# Exploring a minibinder for a MarR-type protein

The target is an HTH MarR-type domain-containing protein from Actinoplanes cyaneus, with the helix-turn-helix fold typical of a family of bacterial gene regulators. The site combines short helical stretches with the loop between them, offering hydrophobic side chains, exposed backbone and several arginines.

Target sequence: MGTETTSPAVGERVDARPGMAGLSRRLARAARVVAAAEATALHEEDLDPREYALLTVLIGGRLRTNQLARVMSTSGTTTRKLVDALTDRGLISRSAGRYDGRVRHVELTPAGENRIRNARAAVADAVGRLLAGAGFTDEAMARLGVLLDEIGRAPAPTGYALRPPPE

Starting 65-residue binder: SKVDKVKKSLLKFRKDGDDSFPIAMSGLFNLYEENPSEFYEFFKKFEDDEDFKALFSFVIKDFNE

Folding the sequences together gives this model.
């Protein structure tokens, strides 16, 4: 149970860092609420979160299937299933070029490029509406992002900011 | 240019903390595969940046293993 005190009352013992004992649980709860809004927005785009993640990776360029699995931090089997499904939907294609006939790549089709562009916009809008509905100003949203980025860059056993995320 | 595109993605990820990371990673893989010399010259510009260095190493390891 998170208790937030707007100001210390006379006689109330105030911890030096109030609320920090429950921080990880509070962040996990917030992450679930945000993820639900994102998934709802993605559903309107006929995507689930894993499909969205895969299409997002391919914005930067085509990849071999094993590279895609590594970037996504998921199994080769799961990745292959996602690739098959998105190929069947015409959102990605396997390398048809003769760039390297021994190695298969996957890349966005024009339809996939449009879909991921629209999906990214829909996600950003849905999260913005969620936070605005909770009373956040645009300044507070920006400040929240900065603070979360700073947490992600704090010294830890595993680097966060520019490394593949841990599973 | 591909290098400029990848640089933009890396700087955007550093600045905004959004989905730019996966985009930057695929760009780095593509750059290394197509033009290793250009990749290493790009890497040299960021060799003192420990976070970028880790990303470059991740890509290099994939192609040398």
């Amino acid at each position: 149970m998170g208790t937030e005190t707007t100001s210390p009352a006379v006689g109330e013992r105030v911890d030096a860092r109030p609320g920090m004992a429950g921080l990880s649980r509070r962040l996990a709860r917030a992450a679930r609420v945000v993820a639900a809004a994102e998934a709802t927005a993605l559903h309107e785009e006929d995507l689930d979160p894993r499909e969205y993640a895969l299409l997002t990776v391919l914005i930067g360029g085509r990849l071999r299937t094993n590279q895609l699995a590594r970037v996504m931090s998921t199994s080769g089997t799961t990745t292959r299933k996602l690739v098959d499904a998105l190929t069947d939907r015409g959102l990605i294609s396997r390398s048809a070029g003769r760039y390297d006939g021994r190695v298969r790549h996957v890349e966005l089709t024009p339809a996939g490029e449009n879909r991921i562009r629209n999906a990214r916009a829909a996600v950003a809008d849905a999260v913005g509406r969620l936070l605005a509905g909770a009373g956040f100003t645009d300044e507070a949203m920006a400040r929240l992002g900065v603070l979360l980025d700073e947490i992600g860059r704090a010294p830890a056993p595993t680097g966060y900011a520019l490394r593949p995320p841990p599973e | 240019s591909k290098v400029d595109k990848v640089k933009k993605s890396l700087l955007k990820f550093r600045k905004d903390g959004d989905d730019s990371f996966p985009i930057a990673m695929s760009g780095l893989f593509n750059l290394y595969e197509e033009n290793p010399s250009e990749f290493y010259e790009f890497f040299k510009k960021f060799e003192d940046d420990e976070d970028f260095k880790a990303l470059f190493s991740f890509v290099i390891k994939d192609f040398n293993e």

Nothing here is measured in a lab: both structures and outcomes are computed predictions. Each trial makes replacements in the parent, the best binder so far.

## I23E + F29A + D51E

With I23E + F29A + D51E, predicted affinity falls. In the parent, Ile23 of helix 2 rests against target Thr56 and Ile59, Phe29 covers target Leu63, Gln67 and Val71, and Asp51 meets target Leu162. The variant has no reliable pose, but adding charge at one hydrophobic contact while shrinking another is plausibly costly.

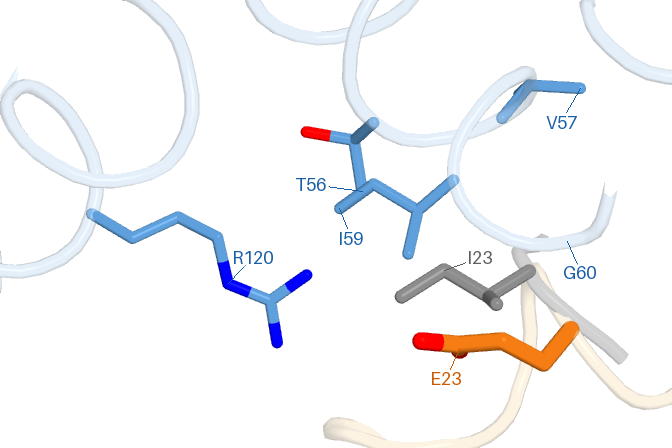
I23E near target Thr56 and Ile59, with the old side chain gray, the new one orange and target residues blue. Here and below, any dashes link polar atoms that lie close in one sampled model; the discussion ignores those that don't recur across predictions.

## F21L + L55D + D62W

The calculation disfavors F21L + L55D + D62W. Binder Phe21 originally touches target Pro164 and Pro165, Leu55 touches target Leu162, and Asp62 pairs with target Arg70. No dependable placement emerges, so the loss cannot be traced to one replacement.

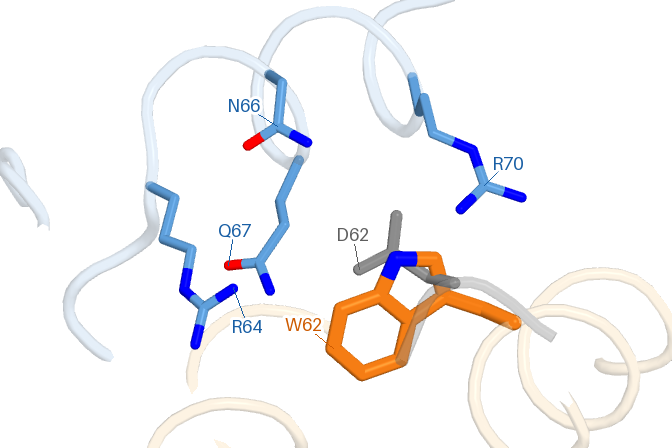
D62W laid onto the parent's pose, near target Gln67 and Arg70.

## E33S + F52R

E33S + F52R is expected to hurt. Binder Glu33 makes a salt bridge to target Arg64 and a hydrogen bond to target His105, while Phe52 only grazes target Leu162. The new pose is uncertain, but serine lacks glutamate's charge and reach.

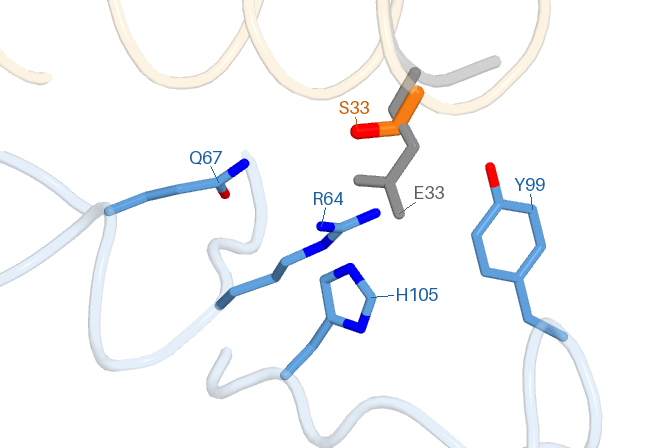
E33S laid onto the parent's pose, near target Arg64 and His105.

## D19T + E33Y

Predicted binding is reduced by D19T + E33Y. Both remove binder acids that pair with target arginines: Asp19 with Arg120, and Glu33 with Arg64. Neutral side chains cannot form those salt bridges, and the model finds no convincing alternative arrangement.

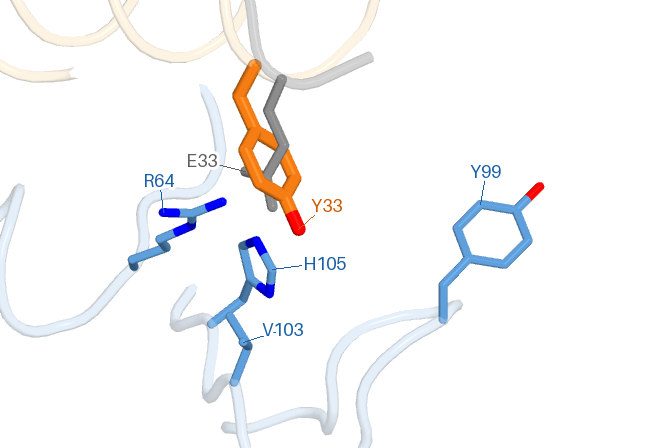
E33Y beside target Arg64 and His105.

## F21Y + I23L + F63L

F21Y + I23L + F63L is expected to be a weaker binder. These conservative replacements affect Phe21 against the target's prolines, Ile23 against target Thr56 and Ile59, and Phe63, which brushes target Arg64 and Gln67. Without a trustworthy pose, the cause stays open.

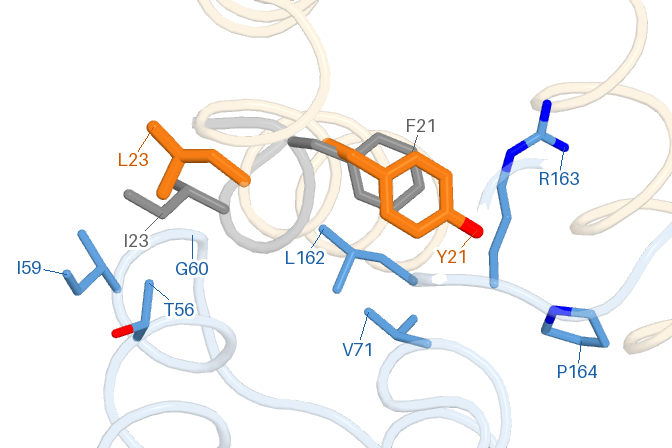
I23L and F21Y with target Thr56, Ile59 and Pro164.

## D19K + L55Y

For D19K + L55Y, predicted affinity drops. Lysine puts a positive charge where binder Asp19 paired with target Arg120, and tyrosine adds bulk where Leu55 met target Leu162. Repulsion or crowding could be responsible, though the binding geometry is unresolved.

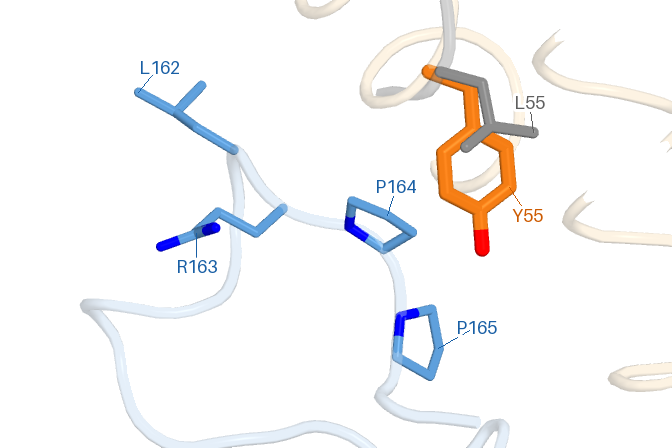
L55Y near target Leu162 and Pro164.

## D18E + M25F + E33R

D18E + M25F + E33R is disfavored by the calculation. Binder Asp18 has no lasting contact to lose, but Met25 lies against target Val71 and Glu33 pairs with target Arg64. The variant cannot be placed reliably; arginine facing arginine is a reasonable suspect.

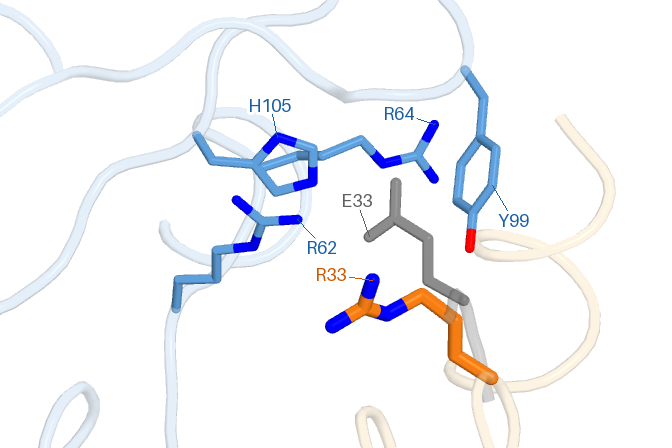
E33R near target Arg62, Arg64 and His105.

## I23A + G27A + L55M

I23A + G27A + L55M reduces predicted binding. Alanine removes most of the binder side chain covering target Thr56 and Ile59, and adds a methyl where Gly27 skims target Gly60. Methionine alters the contact with target Leu162. Lost packing may matter, but the pose is too uncertain to tell.

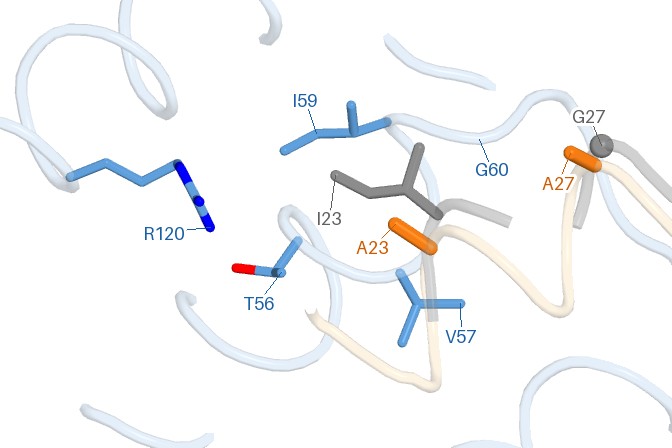
I23A and G27A beside target Thr56, Ile59 and Gly60.

## N30S + D62H + E65D

With N30S + D62H + E65D, predicted affinity rises. Binder His62, in helix 4, still leans on target Arg70 but gives up aspartate's salt bridge and its hydrogen bond to target Gln67. Position 65, previously unengaged, now supplies the Arg70 salt bridge and a backbone hydrogen bond to target Asn66. Ser30 makes only light contact.

Binder Phe63 also settles against target Arg64 and bonds through backbone to target Gln67. Sharing Arg70 between a ring and a nearby acid may explain the gain. This becomes the parent.

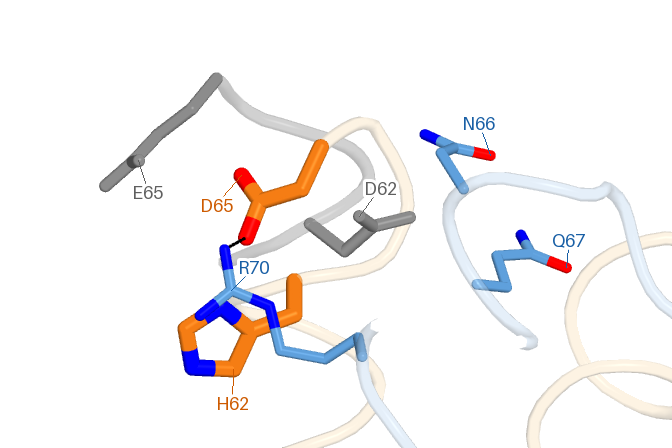
D62H and E65D with target Asn66, Gln67 and Arg70.

## P22S + E50I

Predicted affinity falls sharply with P22S + E50I. Binder Pro22 sits against target Val57, whereas Glu50 has no steady partner. No reliable pose results, but serine plausibly suits that nonpolar spot less well than proline's ring.

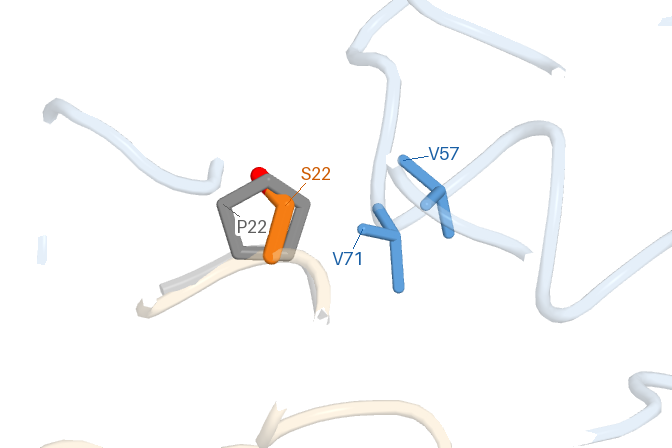
P22S near target Val57 and Val71.

## K12Y + I23H + E34L

K12Y + I23H + E34L is expected to hurt badly. It removes binder Lys12 from beside the like-charged target Arg120, makes the Ile23 contact more polar, and replaces Glu34, which has a backbone hydrogen bond with target Tyr99. The placement is doubtful, and any relief of repulsion is apparently outweighed.

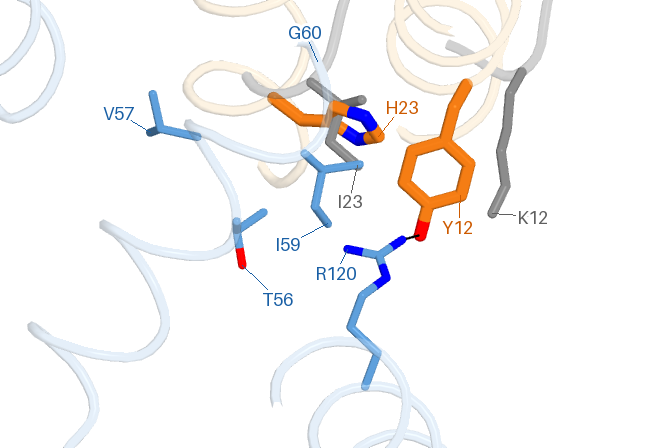
I23H and K12Y near target Thr56, Ile59 and Arg120.

## S9Y + D19E + F63A

Predicted binding is improved by S9Y + D19E + F63A. In helix 1, Tyr9 reaches target Ile59, where serine made no lasting contact. Glu19 retains the salt bridge to target Arg120. Ala63 loses the ring's contact with target Arg64 but keeps the backbone bond to target Gln67.

Binder Lys5 also gains a hydrogen bond to the backbone of target Ile59, and Ser30 nestles against target Gly61. Better coverage of this edge is a likely benefit. All three replacements carry forward.

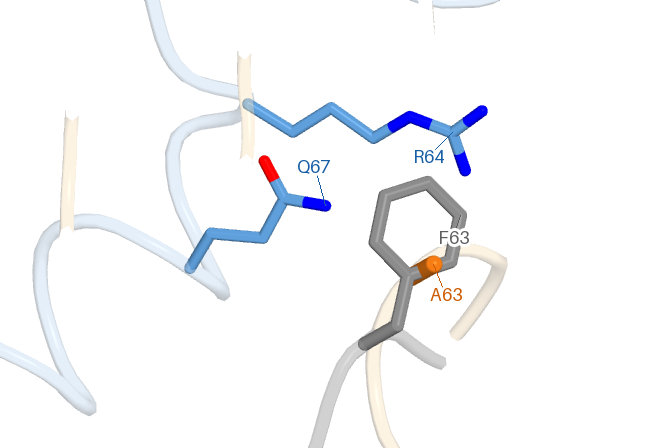
F63A beside target Arg64 and Gln67.

## F29H + H62Q

The calculation disfavors F29H + H62Q. Binder His29 only skims target Leu63, Gln67 and Val71, which phenylalanine covered, and Gln62 has little contact with target Arg70. Ala63 also loses its backbone bond to target Gln67. New contacts with target Arg62 apparently cannot offset this looser fit.

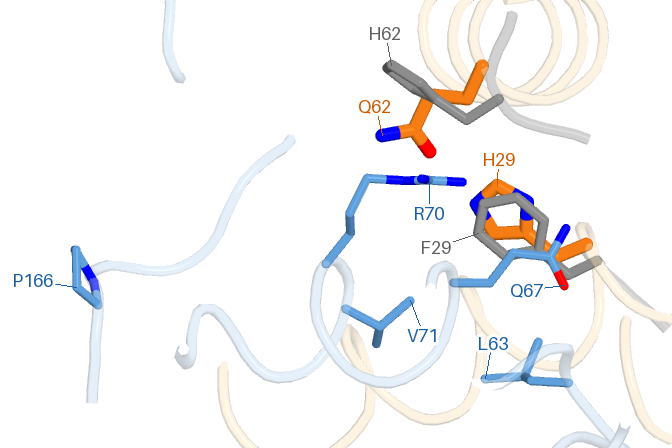
F29H and H62Q with target Leu63, Gln67, Arg70 and Val71.

## P22M + S26T + H62Q

P22M + S26T + H62Q is expected to be a much weaker binder. The parent's Ser26 hydrogen bonds to the backbone of target Val57 and Gly60; threonine keeps only the Val57 bond, perhaps because its methyl crowds the loop. Binder Met22 extends to target Val71, and Gln62 trades packing on target Arg70 for a hydrogen bond. Ala63 again loses its bond to target Gln67.

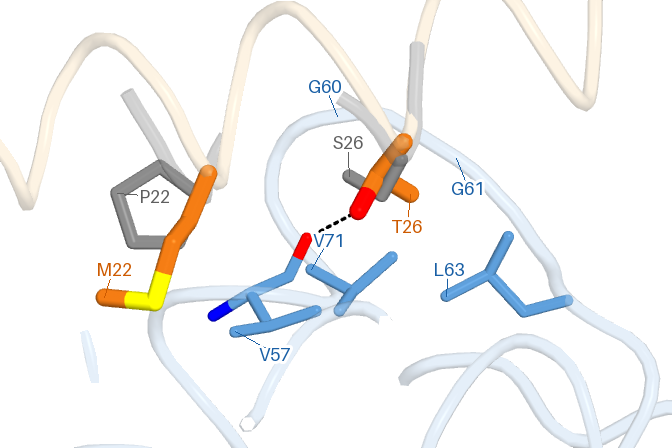
S26T and P22M near target Val57, Gly60 and Val71.

## K5R + I23L

K5R + I23L lowers predicted affinity greatly. Binder Arg5 loses lysine's hydrogen bond to target Ile59 and its packing on target Gly60, while Leu23 keeps isoleucine's partners. Binder Glu19 also releases target Arg120. These modest shifts do not fully explain so large a drop.

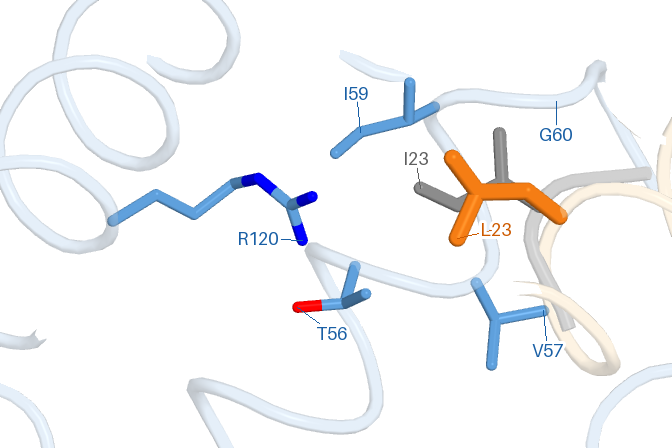
I23L beside target Thr56 and Ile59.

## S26I + E33S + L55I

The calculation strongly disfavors S26I + E33S + L55I. Isoleucine lacks the hydroxyl that binder Ser26 offers the target backbone, and Ser33 cannot form a salt bridge with target Arg64. Leu55 is by now disengaged. The pose is unreliable, but losing both polar anchors is a plausible cause.

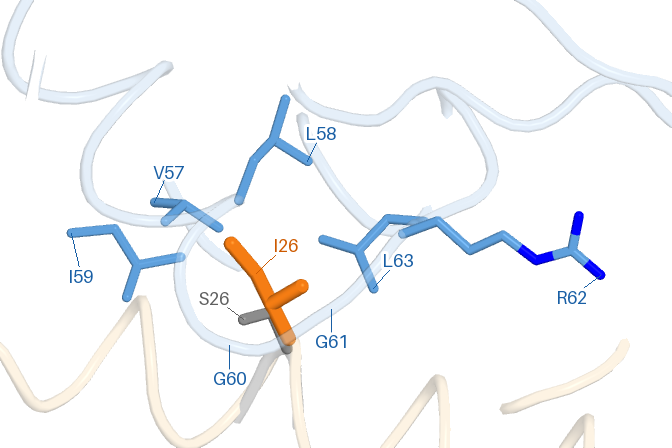
S26I laid onto the parent's pose, near target Val57, Gly60 and Leu63.

## P22T + S30N + K61Y

With P22T + S30N + K61Y, predicted binding is greatly reduced. Binder Thr22 touches target Val71 instead of Val57, and Asn30 gives up serine's fit against target Gly61. Tyr61 loses lysine's faint contact with target Glu167. Helix 2 may sit less snugly as a result.

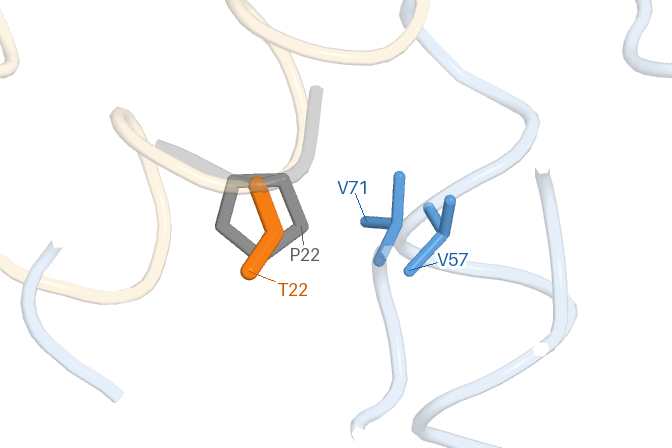
P22T with target Val57 and Val71.

## F21R + E34R

F21R + E34R is expected to help. Binder position 21 has no persistent contact in either parent or variant. Arg34 gives up glutamate's salt bridge with target Arg62 and only brushes target Arg98 and Tyr99. Binder Glu33 switches from target Arg64 to Arg62, and Glu19 releases target Arg120. The contacts do not explain the gain, but this becomes the parent.

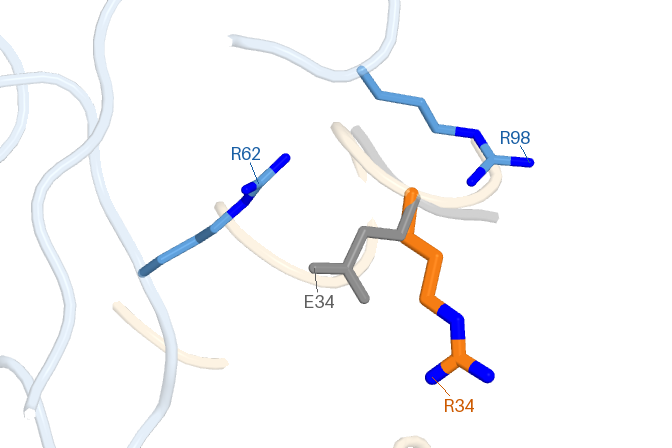
E34R near target Arg62 and Arg98.

## L10M + M25L + F29L

Predicted affinity rises with L10M + M25L + F29L. Binder Leu25 retains methionine's contact with target Val71, while Leu29 keeps target Leu63 and Gln67 but no longer reaches Val71. Met10, like the leucine before it, has no steady target contact.

Binder Tyr9 gains target Gly60, Pro22 packs against target Val57, and Glu33 returns to target Arg64, although His62 loses a hydrogen bond to target Arg70. The compact leucines may let helix 2 seat better. These replacements are kept.

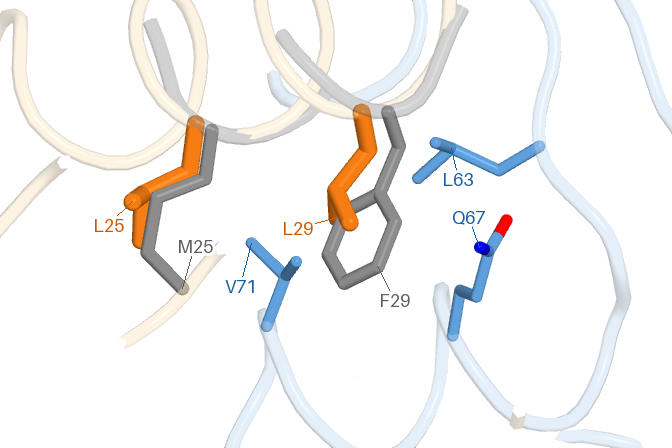
F29L and M25L against target Leu63, Gln67 and Val71.

## What the target wants

That last variant is the best overall, with a confidently modelled interface and far stronger predicted binding than the start.

Final sequence: SKVDKVKKYMLKFRKDGDESRPIALSGLLSLYERNPSEFYEFFKKFEDDEDFKALFSFVIKHAND

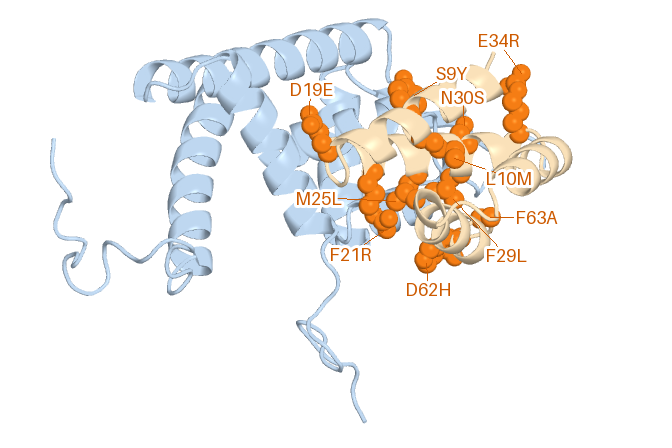
The final complex, with the target pale blue, the binder pale orange and side chains that differ from the start as orange spheres.

Because replacements always come in groups, single-position preferences are inferences. The predictions favor a closely fitted, largely nonpolar helix 2: binder Pro22 on target Val57, Ile23 on target Thr56 and Ile59, Leu25 on target Val71, and Leu29 on target Leu63. Small serines at 26 and 30 suit the target's glycine-containing loop, with Ser26 bonding to backbone. An aromatic Tyr9 extends the coverage.

Around that center, they favor acids facing arginines: binder Glu33 with target Arg64, and Asp65 with target Arg70. Binder Phe58 and His62 also rest against Arg70, while position 63 can be small because it bonds through backbone. The starting salt bridge to target Arg120 appears dispensable.

The predictions argue against enlarging binder Ser26, removing the acid at 33, or placing polar side chains at 22, 23 and 29. Even similar side chains deserve caution: every variant that replaces Pro22 or Ile23 has lower predicted affinity.